Target, a bacterial iron-sulfur cluster repair di-iron protein: MERVHADKPNVPRGLTKYLTALHEELSSHMMKEEQILFPMIKQGMGRQATGPISVMESEHDEAGELVDVIKHVTQNVTPPQEACTTWKAMYNGINEMIDDLMEHISLENNVLFPRALAGE

Starting binder, a nanobody of 119 residues: EVQLVESGGGLVQPGGSLRLSCAASGFDLEVHYMSWVRQAPGKGLEWIGRIGIKGGTDYNPSLKSLVTISRDNSKNTLYLQMNSLRAEDTATYYCARGPHGLVSGLDIWGQGTTVTVSS

Predicted starting complex, target first:
């Protein structure tokens, strides 16, 4: 199998760029939540967090659009039938990351952020 | 180094049209939300609109009929088309990167390009 050289021609165009962008955005996003937003909420300052929460929700929208593009270029993260074991493992890793991200977004948008804005 | 550079400003007559450009370097426009913002002399910042990763646009309702945001990913360049310009559109125009439809979520800004609408 053309692991190193020939496998590159089978990679969907732009996949590396989209995955890199998503990783960088998530790293920055998590840092802001852990260092700024979550401490504010734990101190009972959820009502004053309208600005930061709005920014986090917009970052969730951006990440969701990146996920949509990744799914499009990978045919819903489906490895080609002839893909080698390494390629299939990469696609499985992408699927797990997307599932974890969507759970993160859902919990924050639908539970944590509404409760914080209500003063809870 | 991440950088945004606006261009295309200048003097234009009332009723005229103008297209501003914003060249990005150090990152890819296509994987970020991008906005245009303006500041009239002596006034605060006014958000004009944004373009999302999938190309969808969202505009300040008071400006929606006058502006169009587009981009060319192959040139890594954002555009603002302005039509039917009036004196009140005289401002410094900035492009900015960030996911929010208000200025508070924008993290990378250009230096701006000045548009003057005058007879």
């Amino acid at each position: 199998m053309e692991r190193v050289h020939a496998d590159k021609p089978n990679v969907p165009r732009g996949l590396t760029k989209y995955l890199t962008a998503l990783h960088e955005e998530l790293s920055s996003h998590m840092m802001k939540e852990e260092q700024i937003l979550f401490p504010m909420i734990k101190q009972g300052m959820g009502r004053q967090a309208t600005g930061p929460i709005s920014v986090m929700e917009s970052e969730h929208d951006e990440a969701g659009e990146l996920v949509d593009v990744i799914k499009h270029v990978t045919q819903n993260v489906t490895p080609p039938q002839e893909a080698c074991t390494t390629w299939k493992a990469m696609y499985n890793g992408i699927n797990e990351m997307i599932d974890d991200l969507m759970e993160h977004i859902s919990l924050e948008n639908n539970v944590l952020f509404p409760r914080a804005l209500a003063g809870e | 180094e991440v950088q945004l550079v606006e261009s295309g400003g200048g003097l234009v007559q009332p009723g005229g049209s103008l297209r501003l450009s914003c060249a990005a370097s150090g990152f890819d426009l296509e994987v970020h939300y991008m906005s245009w913002v303006r500041q009239a002399p002596g006034k605060g910042l006014e958000w004009i609109g944004r373009i999302g990763i999938k190309g969808g646009t969202d505009y300040n309702p008071s400006l929606k009929s006058l502006v169009t945001i587009s981009r060319d990913n192959s040139k890594n360049t954002l555009y603002l088309q302005m039509n039917s310009l009036r004196a009140e559109d005289t401002a410094t125009y900035y492009c900015a990167r960030g996911p929010h439809g208000l200025v508070s979520g924008l993290d990378i800004w250009g230096q701006g390009t000045t548009v003057t609408v005058s007879s």

The site lay on helices of the target. Lys17, Tyr18, Ala21 and Glu25 formed one part, and a mostly acidic stretch including Ser58, Glu59, Glu62, Glu65, Leu66 and Asp68 formed another. The binder's CDR1 loop spanned both, with CDR2 beside target Glu65 and CDR3 beside target Ser58. Numbering is sequential along each chain and follows no antibody scheme.

All structures and changes in binding described here were computed, and none was measured. Each trial was built on the best design so far, called the parent.

Trial 1 put aspartate in place of Glu30 in CDR1 and isoleucine in place of Pro99 in CDR3. Against the parent, the pair was predicted to lose heavily on binding. Glu30 had made a salt bridge to target Lys17 and a hydrogen bond to target Tyr18, while Pro99 had rested on target Ser58, Glu59 and Glu62. The variant could not be placed reliably. Shorter reach at position 30 or a floppier CDR3 might have been responsible.

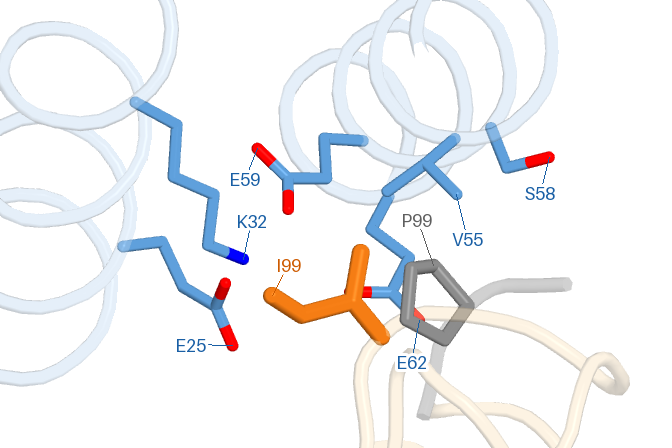
Isoleucine in place of Pro99 near target Ser58, Glu59 and Glu62, with the old side chain gray, the new one orange and target residues blue. Only one of the repeated predictions is pictured each time, with dashes for its possible hydrogen bonds; the text follows the consensus of the predictions, so the two can differ.

Trial 2 put arginine in place of Tyr33 in CDR1 and leucine in place of Lys54 in CDR2. The computed outcome was a less stable complex. Both original residues had hydrogen-bonded to target Glu65, and Lys54 had paired with target Asp68. No dependable pose emerged. Arginine might seem suited to this acidic patch, but leucine could not have kept the salt bridge.

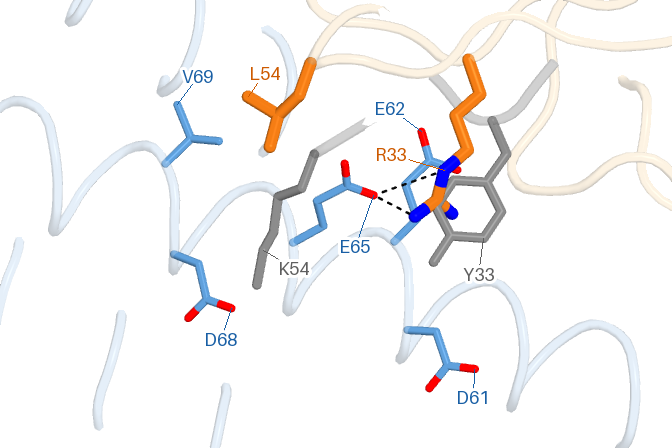
Arginine in place of Tyr33 and leucine in place of Lys54, near target Glu62, Glu65 and Asp68.

In trial 3, the binder bearing tyrosine in place of Asp28 and arginine in place of Tyr33, both in CDR1, was expected to engage the target less tightly than the parent. Asp28 had touched target Lys17, and the Tyr33 ring had lain across target Glu62 and Glu65. The new contacts were uncertain. Arginine at 33 had now featured in two losses, though never alone.

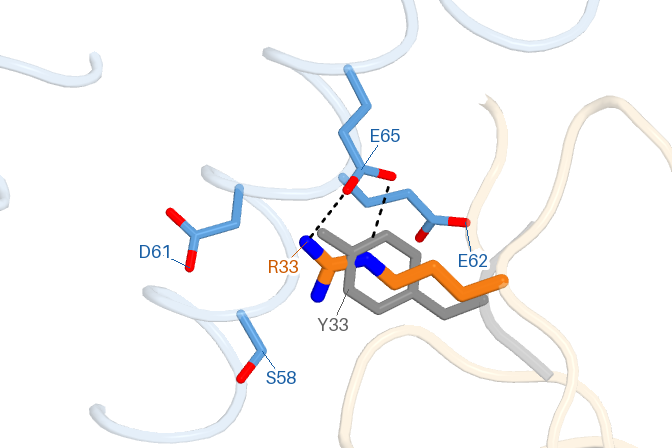
Arginine in place of Tyr33, near target Asp61, Glu62 and Glu65.

The trial 4 variant, with phenylalanine in place of Tyr33 and serine in place of Gly52 in CDR2, gained predicted affinity. Phe33 gave up the tyrosine's hydrogen bond to target Glu65 but kept its packing and the backbone hydrogen bond with target Glu62. Ser52 supplied a hydrogen bond to target Glu65, which glycine had only grazed. In effect, a hydroxyl had moved from one loop to another. Both replacements passed into the new parent.

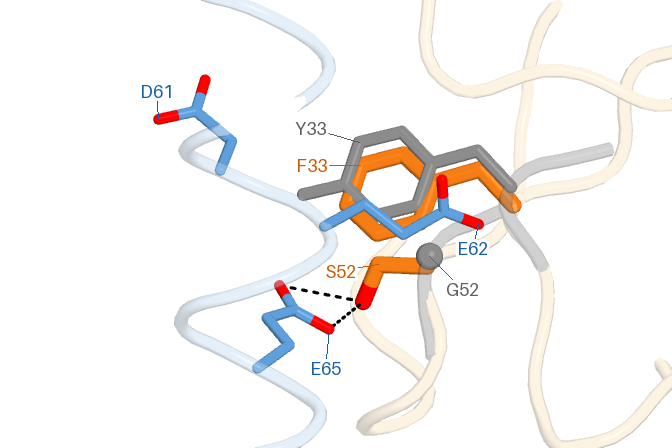
Phenylalanine in place of Tyr33 and serine in place of Gly52, near target Glu62 and Glu65.

The change in trial 5 was leucine in place of both Phe33 and Ile53. The modelled hold on the target became far looser. Phe33 had covered target Glu62 and Glu65, and Ile53 in CDR2 had fitted against those residues and target Leu66. No trustworthy pose was found, but since leucine is also hydrophobic, shape probably mattered at one or both positions.

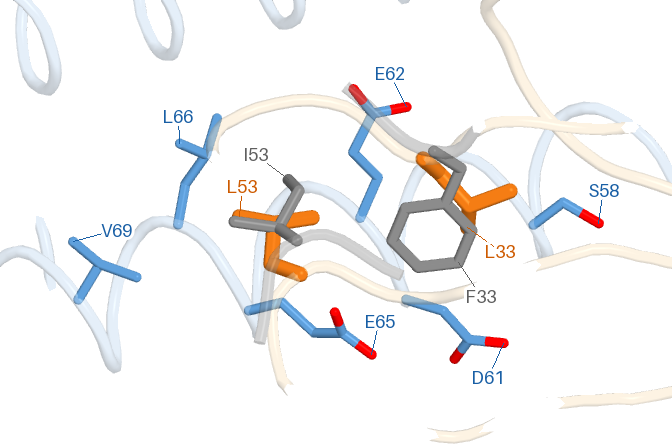
Leucine in place of Phe33 and Ile53, near target Glu62, Glu65 and Leu66.

Trial 6 put phenylalanine in place of Glu30 and glutamine in place of His100 in CDR3. Against the parent, this was predicted to lose by a wide margin. His100 had hydrogen-bonded to target Ser54 and touched target Val55 and Ser58. The variant's placement was unresolved, but an uncharged ring at 30 could not have formed the salt bridge to target Lys17, a plausible cost.

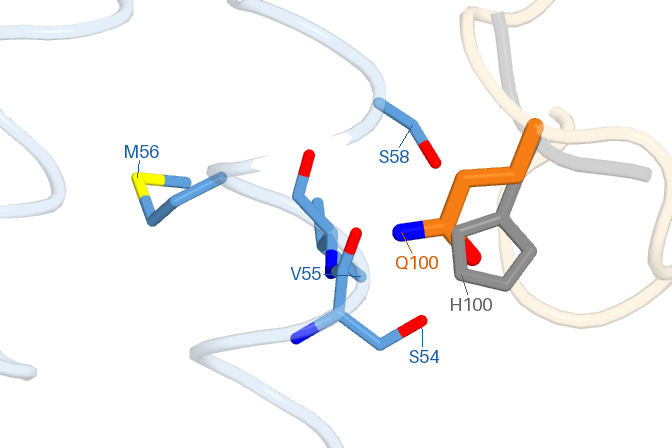
Glutamine in place of His100, laid onto the parent's pose, near target Ser54, Val55 and Ser58.

Trial 7 put proline in place of Val31 in CDR1 and glutamate in place of Pro99. The computed outcome was a greatly destabilized complex. Val31 had nestled among target Lys17, Tyr18, Ala21 and Leu66. Without a reliable pose the reasons remained inferences: proline may have distorted CDR1, and glutamate may have been repelled by target Glu59 and Glu62.

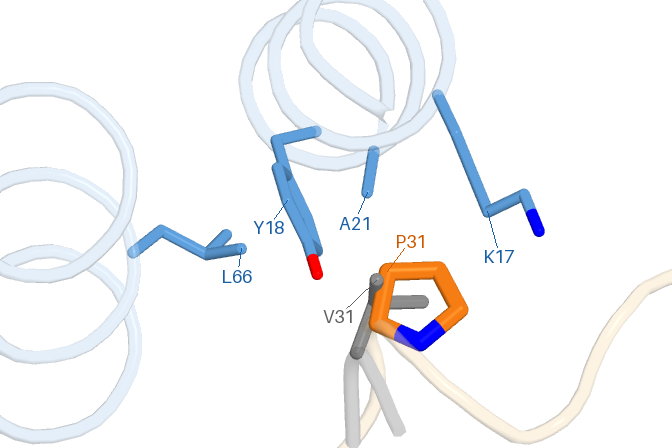
Proline in place of Val31, near target Lys17, Tyr18, Ala21 and Leu66.

In trial 8, the binder bearing tyrosine in place of His32 and tryptophan in place of Phe33 was expected to engage the target far less tightly than the parent. His32 had hydrogen-bonded to target Glu25, while Phe33 had leaned on target Glu62 and Glu65. Two larger neighbouring rings may have crowded CDR1, although no firm pose was available to show it.

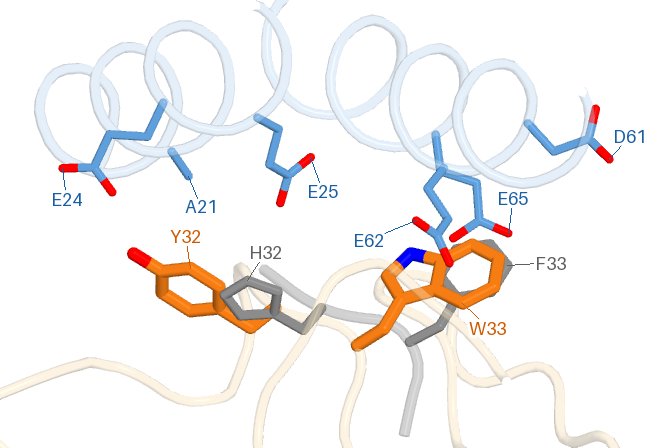
Tyrosine in place of His32 and tryptophan in place of Phe33, near target Glu25, Glu62 and Glu65.

The trial 9 variant, with leucine in place of Pro99 and methionine in place of His100, lost a great deal of predicted affinity. The original pair had held CDR3 along the target helix from Ser54 to Glu62, and the variant found no convincing position. Flexible hydrophobic side chains may have been poor substitutes for a rigid ring and a polar contact.

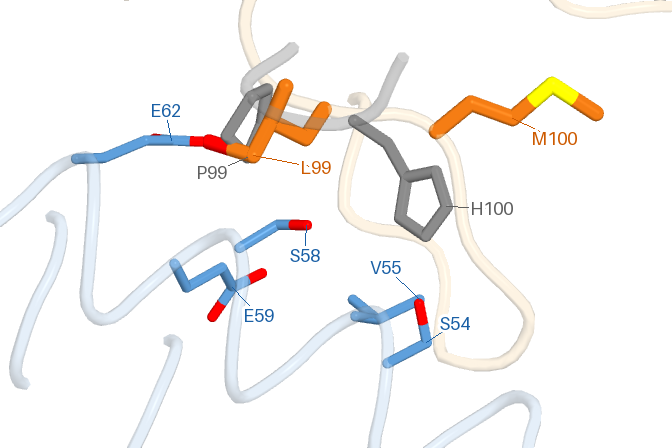
Leucine in place of Pro99 and methionine in place of His100, near target Ser54, Ser58 and Glu62.

The change in trial 10 was glutamate in place of Asp28 and methionine in place of Phe33. The modelled hold became looser. Glu28 added a salt bridge to target Lys17, and Met33 kept the ring's contacts while also reaching target Asp61, but binder Val31 lost touch with target Leu66. The added contacts perhaps failed to make up for that loss or for the missing flat ring.

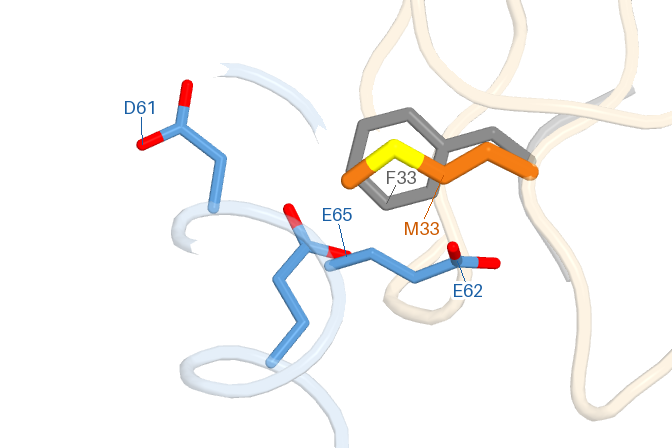
Methionine in place of Phe33, near target Asp61, Glu62 and Glu65.

Trial 11 put aspartate in place of Glu30 and arginine in place of Ile53. Against the parent, the pair was predicted to lose badly. Glu30 had bonded to target Lys17 and Tyr18, and Ile53 had sat against target Glu62, Glu65 and Leu66. The new arrangement was uncertain. Despite the nearby acids, a long charged side chain may have fitted poorly beside that leucine.

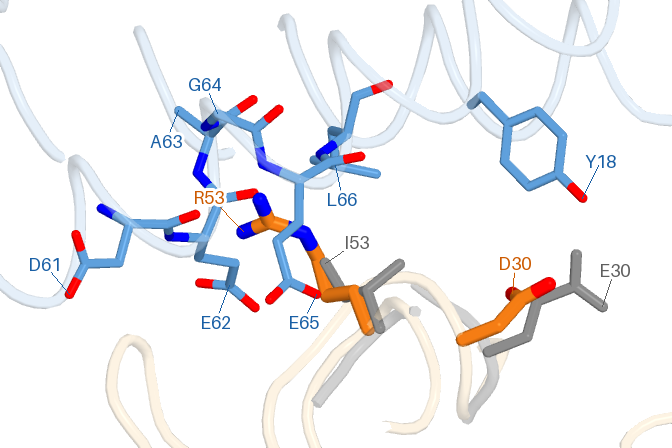
Arginine in place of Ile53 and aspartate in place of Glu30, laid onto the parent's pose, near target Tyr18, Glu65 and Leu66.

Trial 12 put serine in place of His100. The computed outcome was a more stable complex. Serine kept only the contact with target Val55, giving up target Ser54 and Ser58, yet binder Leu102 now settled against target Gly51. The smaller side chain may have let CDR3 sit more favorably as a whole. This variant became the parent.

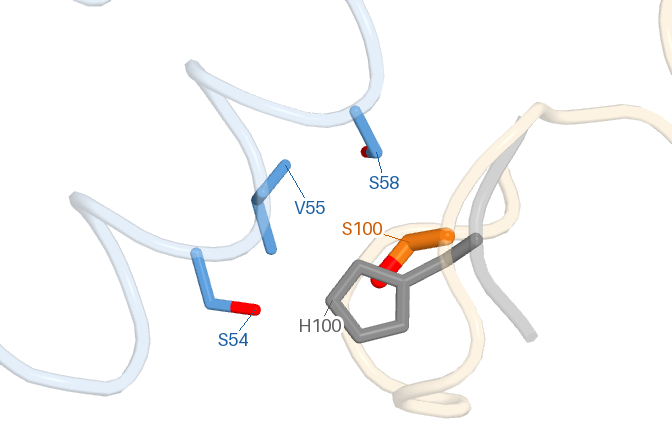
Serine in place of His100, near target Ser54, Val55 and Ser58.

In trial 13, the binder bearing alanine in place of Val31 and glutamate in place of Gly101 in CDR3 was expected to engage the target much less tightly than the parent. Val31 had contacted target Lys17, Tyr18 and Ala21, whereas Gly101 had no consistent partner. No reliable pose resulted. Alanine may have left a gap, and glutamate brought negative charge toward an acidic surface.

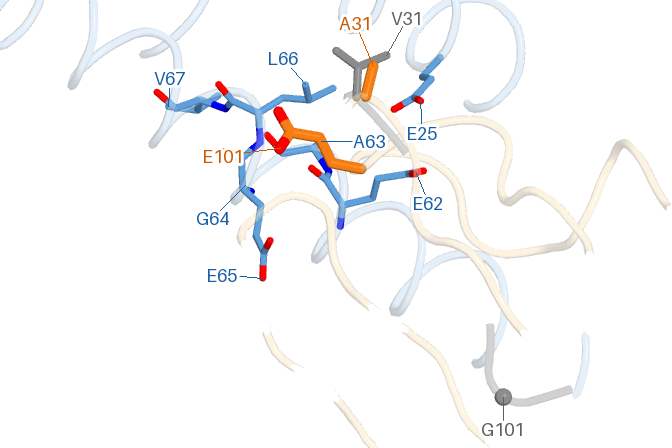
Alanine in place of Val31 and glutamate in place of Gly101, laid onto the parent's pose, with target Glu25, Glu62 and Leu66.

The trial 14 variant, with histidine in place of Phe33, lost predicted affinity sharply. Histidine retained the contacts with target Glu62 and Glu65 but not the one Phe33 made with target Asp61 in this parent. Binder Ile53 gained contact with target Glu62, and binder Leu102 left target Gly51. These modest shifts hardly explained so large a loss, which suggested a preference for a larger, less polar ring than histidine's.

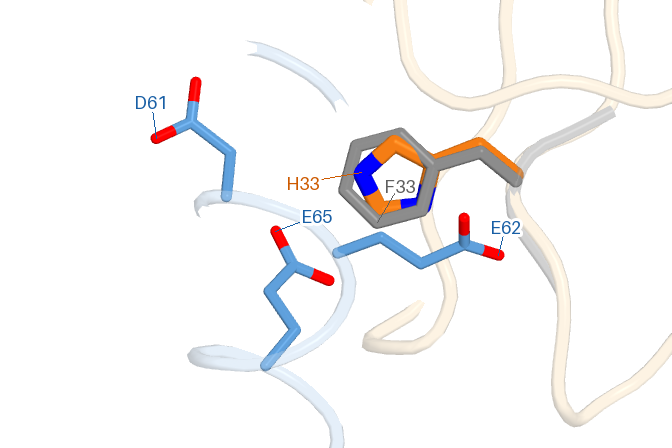
Histidine in place of Phe33, near target Asp61, Glu62 and Glu65.

The change in trial 15 was glutamate in place of Asp28 alone. The modelled hold was about the same. Either acid lay against target Lys17, and the parent kept Asp28. The tie pointed to methionine as the likelier cause of the loss in trial 10, although the parent had since changed.

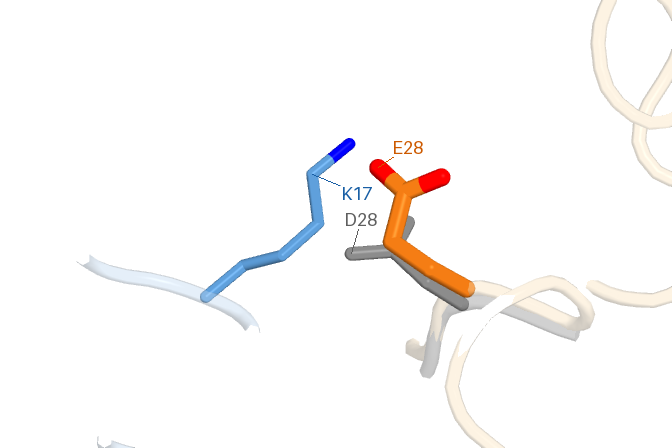
Glutamate in place of Asp28, beside target Lys17.

Trial 16 put glycine back in place of Ser52. Against the parent, this was predicted roughly to tie. The hydrogen bond to target Glu65 gave way to a glancing contact at little apparent cost, so phenylalanine may have supplied most of the gain in trial 4. The parent retained Ser52.

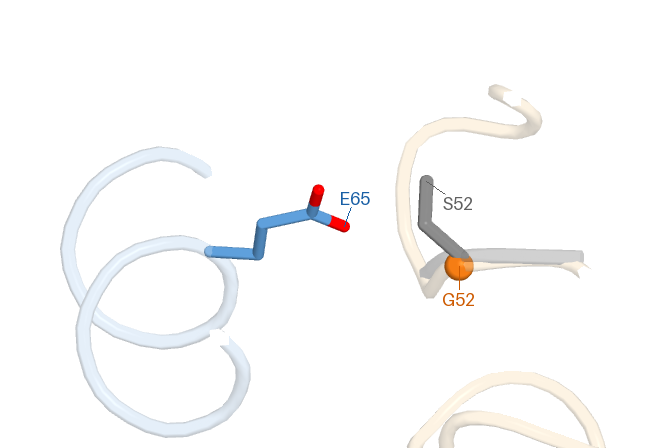
Glycine in place of Ser52, beside target Glu65.

Trial 17 put aspartate in place of Glu30 and arginine in place of Gly101. The computed outcome was a stabilized complex, and both replacements were carried forward. Asp30 kept the salt bridge to target Lys17 but lost the glutamate's packing and its hydrogen bond to target Tyr18, while Arg101 found no lasting partner. The contacts did not explain the gain, though longer-range attraction between arginine and the acidic target was possible. Asp30 was at least tolerated here, which shifted suspicion in trials 1 and 11 toward the accompanying replacements.

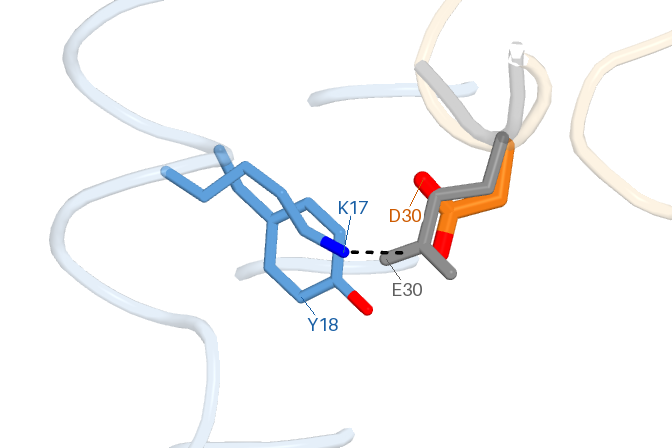
Aspartate in place of Glu30, near target Lys17 and Tyr18.

In trial 18, the binder bearing serine in place of Pro99 and aspartate in place of Gly105, both in CDR3, was expected to engage the target less tightly than the parent. Ser99 gained hydrogen bonds to target Glu62 and the backbone of target Ser58 but lost contact with target Glu59. Where glycine had only brushed target Val55, Asp105 pressed against it and paired with target Lys32, yet also approached the like charge of target Glu59. Repulsion or lost rigidity may have outweighed the new bonds.

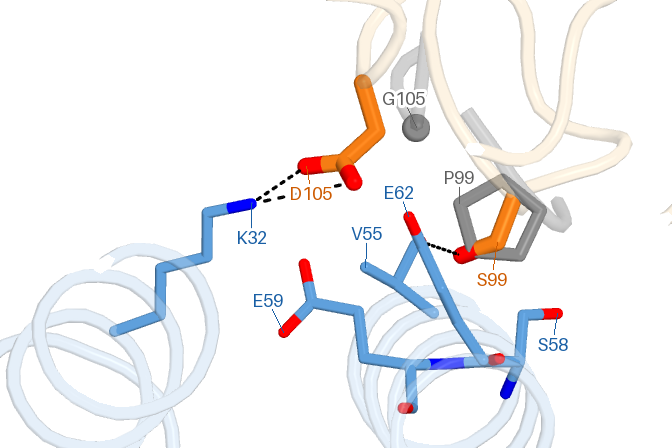
Serine in place of Pro99 and aspartate in place of Gly105, near target Lys32, Ser58, Glu59 and Glu62.

The trial 19 variant, with aspartate in place of Phe33, lost predicted affinity. The backbone hydrogen bond with target Glu62 survived, but packing against target Asp61 and Glu65 did not, and binder Ile53 shifted its packing from target Glu65 to Glu62. The new carboxylate sat close to both glutamates, which probably repelled it.

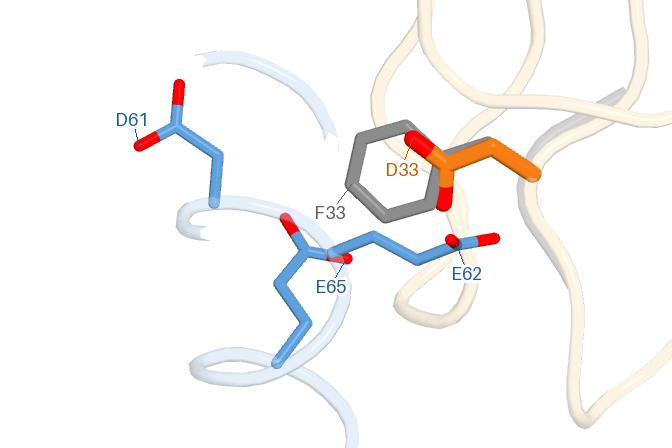
Aspartate in place of Phe33, near target Asp61, Glu62 and Glu65.

The best design overall came from trial 17 and was predicted to bind far better than the starting nanobody. It differed by carrying Asp30, Phe33, Ser52, Ser100 and Arg101, and its interface was modelled with confidence.

Final binder: EVQLVESGGGLVQPGGSLRLSCAASGFDLDVHFMSWVRQAPGKGLEWIGRISIKGGTDYNPSLKSLVTISRDNSKNTLYLQMNSLRAEDTATYYCARGPSRLVSGLDIWGQGTTVTVSS

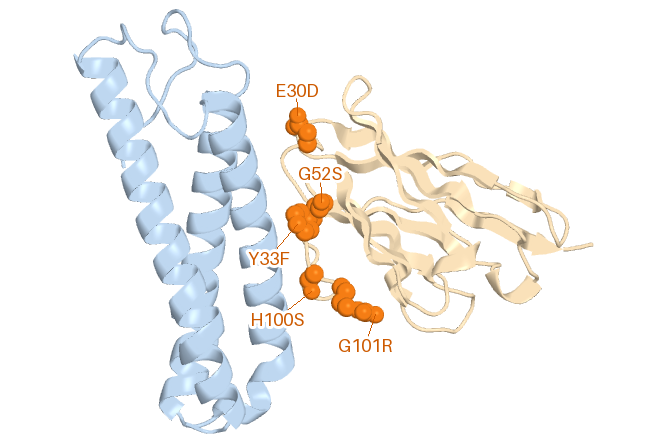
The whole final complex, with the target pale blue, the binder pale orange and side chains that differ from the start as orange spheres.

For this target, the predictions favored closely fitting nonpolar side chains flanked by complementary charges. Binder Phe33 lay across target Asp61, Glu62 and Glu65, binder Val31 and Ile53 met at target Leu66, and binder Pro99 rested on the helix near target Ser58. Every variant that replaced one of these four fared worse, although only Phe33 was tested alone. At the edges, the favored design set acids at 28 and 30 against target Lys17 and a lysine at 54 against target Asp68. A small serine at 100 was preferred to histidine, with binder Leu102 reaching target Gly51 and Val55, while the hydroxyl at 52 appeared optional.

The predictions argued against histidine or aspartate at 33 and, less directly, against nonaromatic or bulkier residues there, reshaping positions 31, 53 or 99, and adding acids to CDR3. Extra hydrogen bonds and salt bridges did not in themselves ensure tighter predicted binding.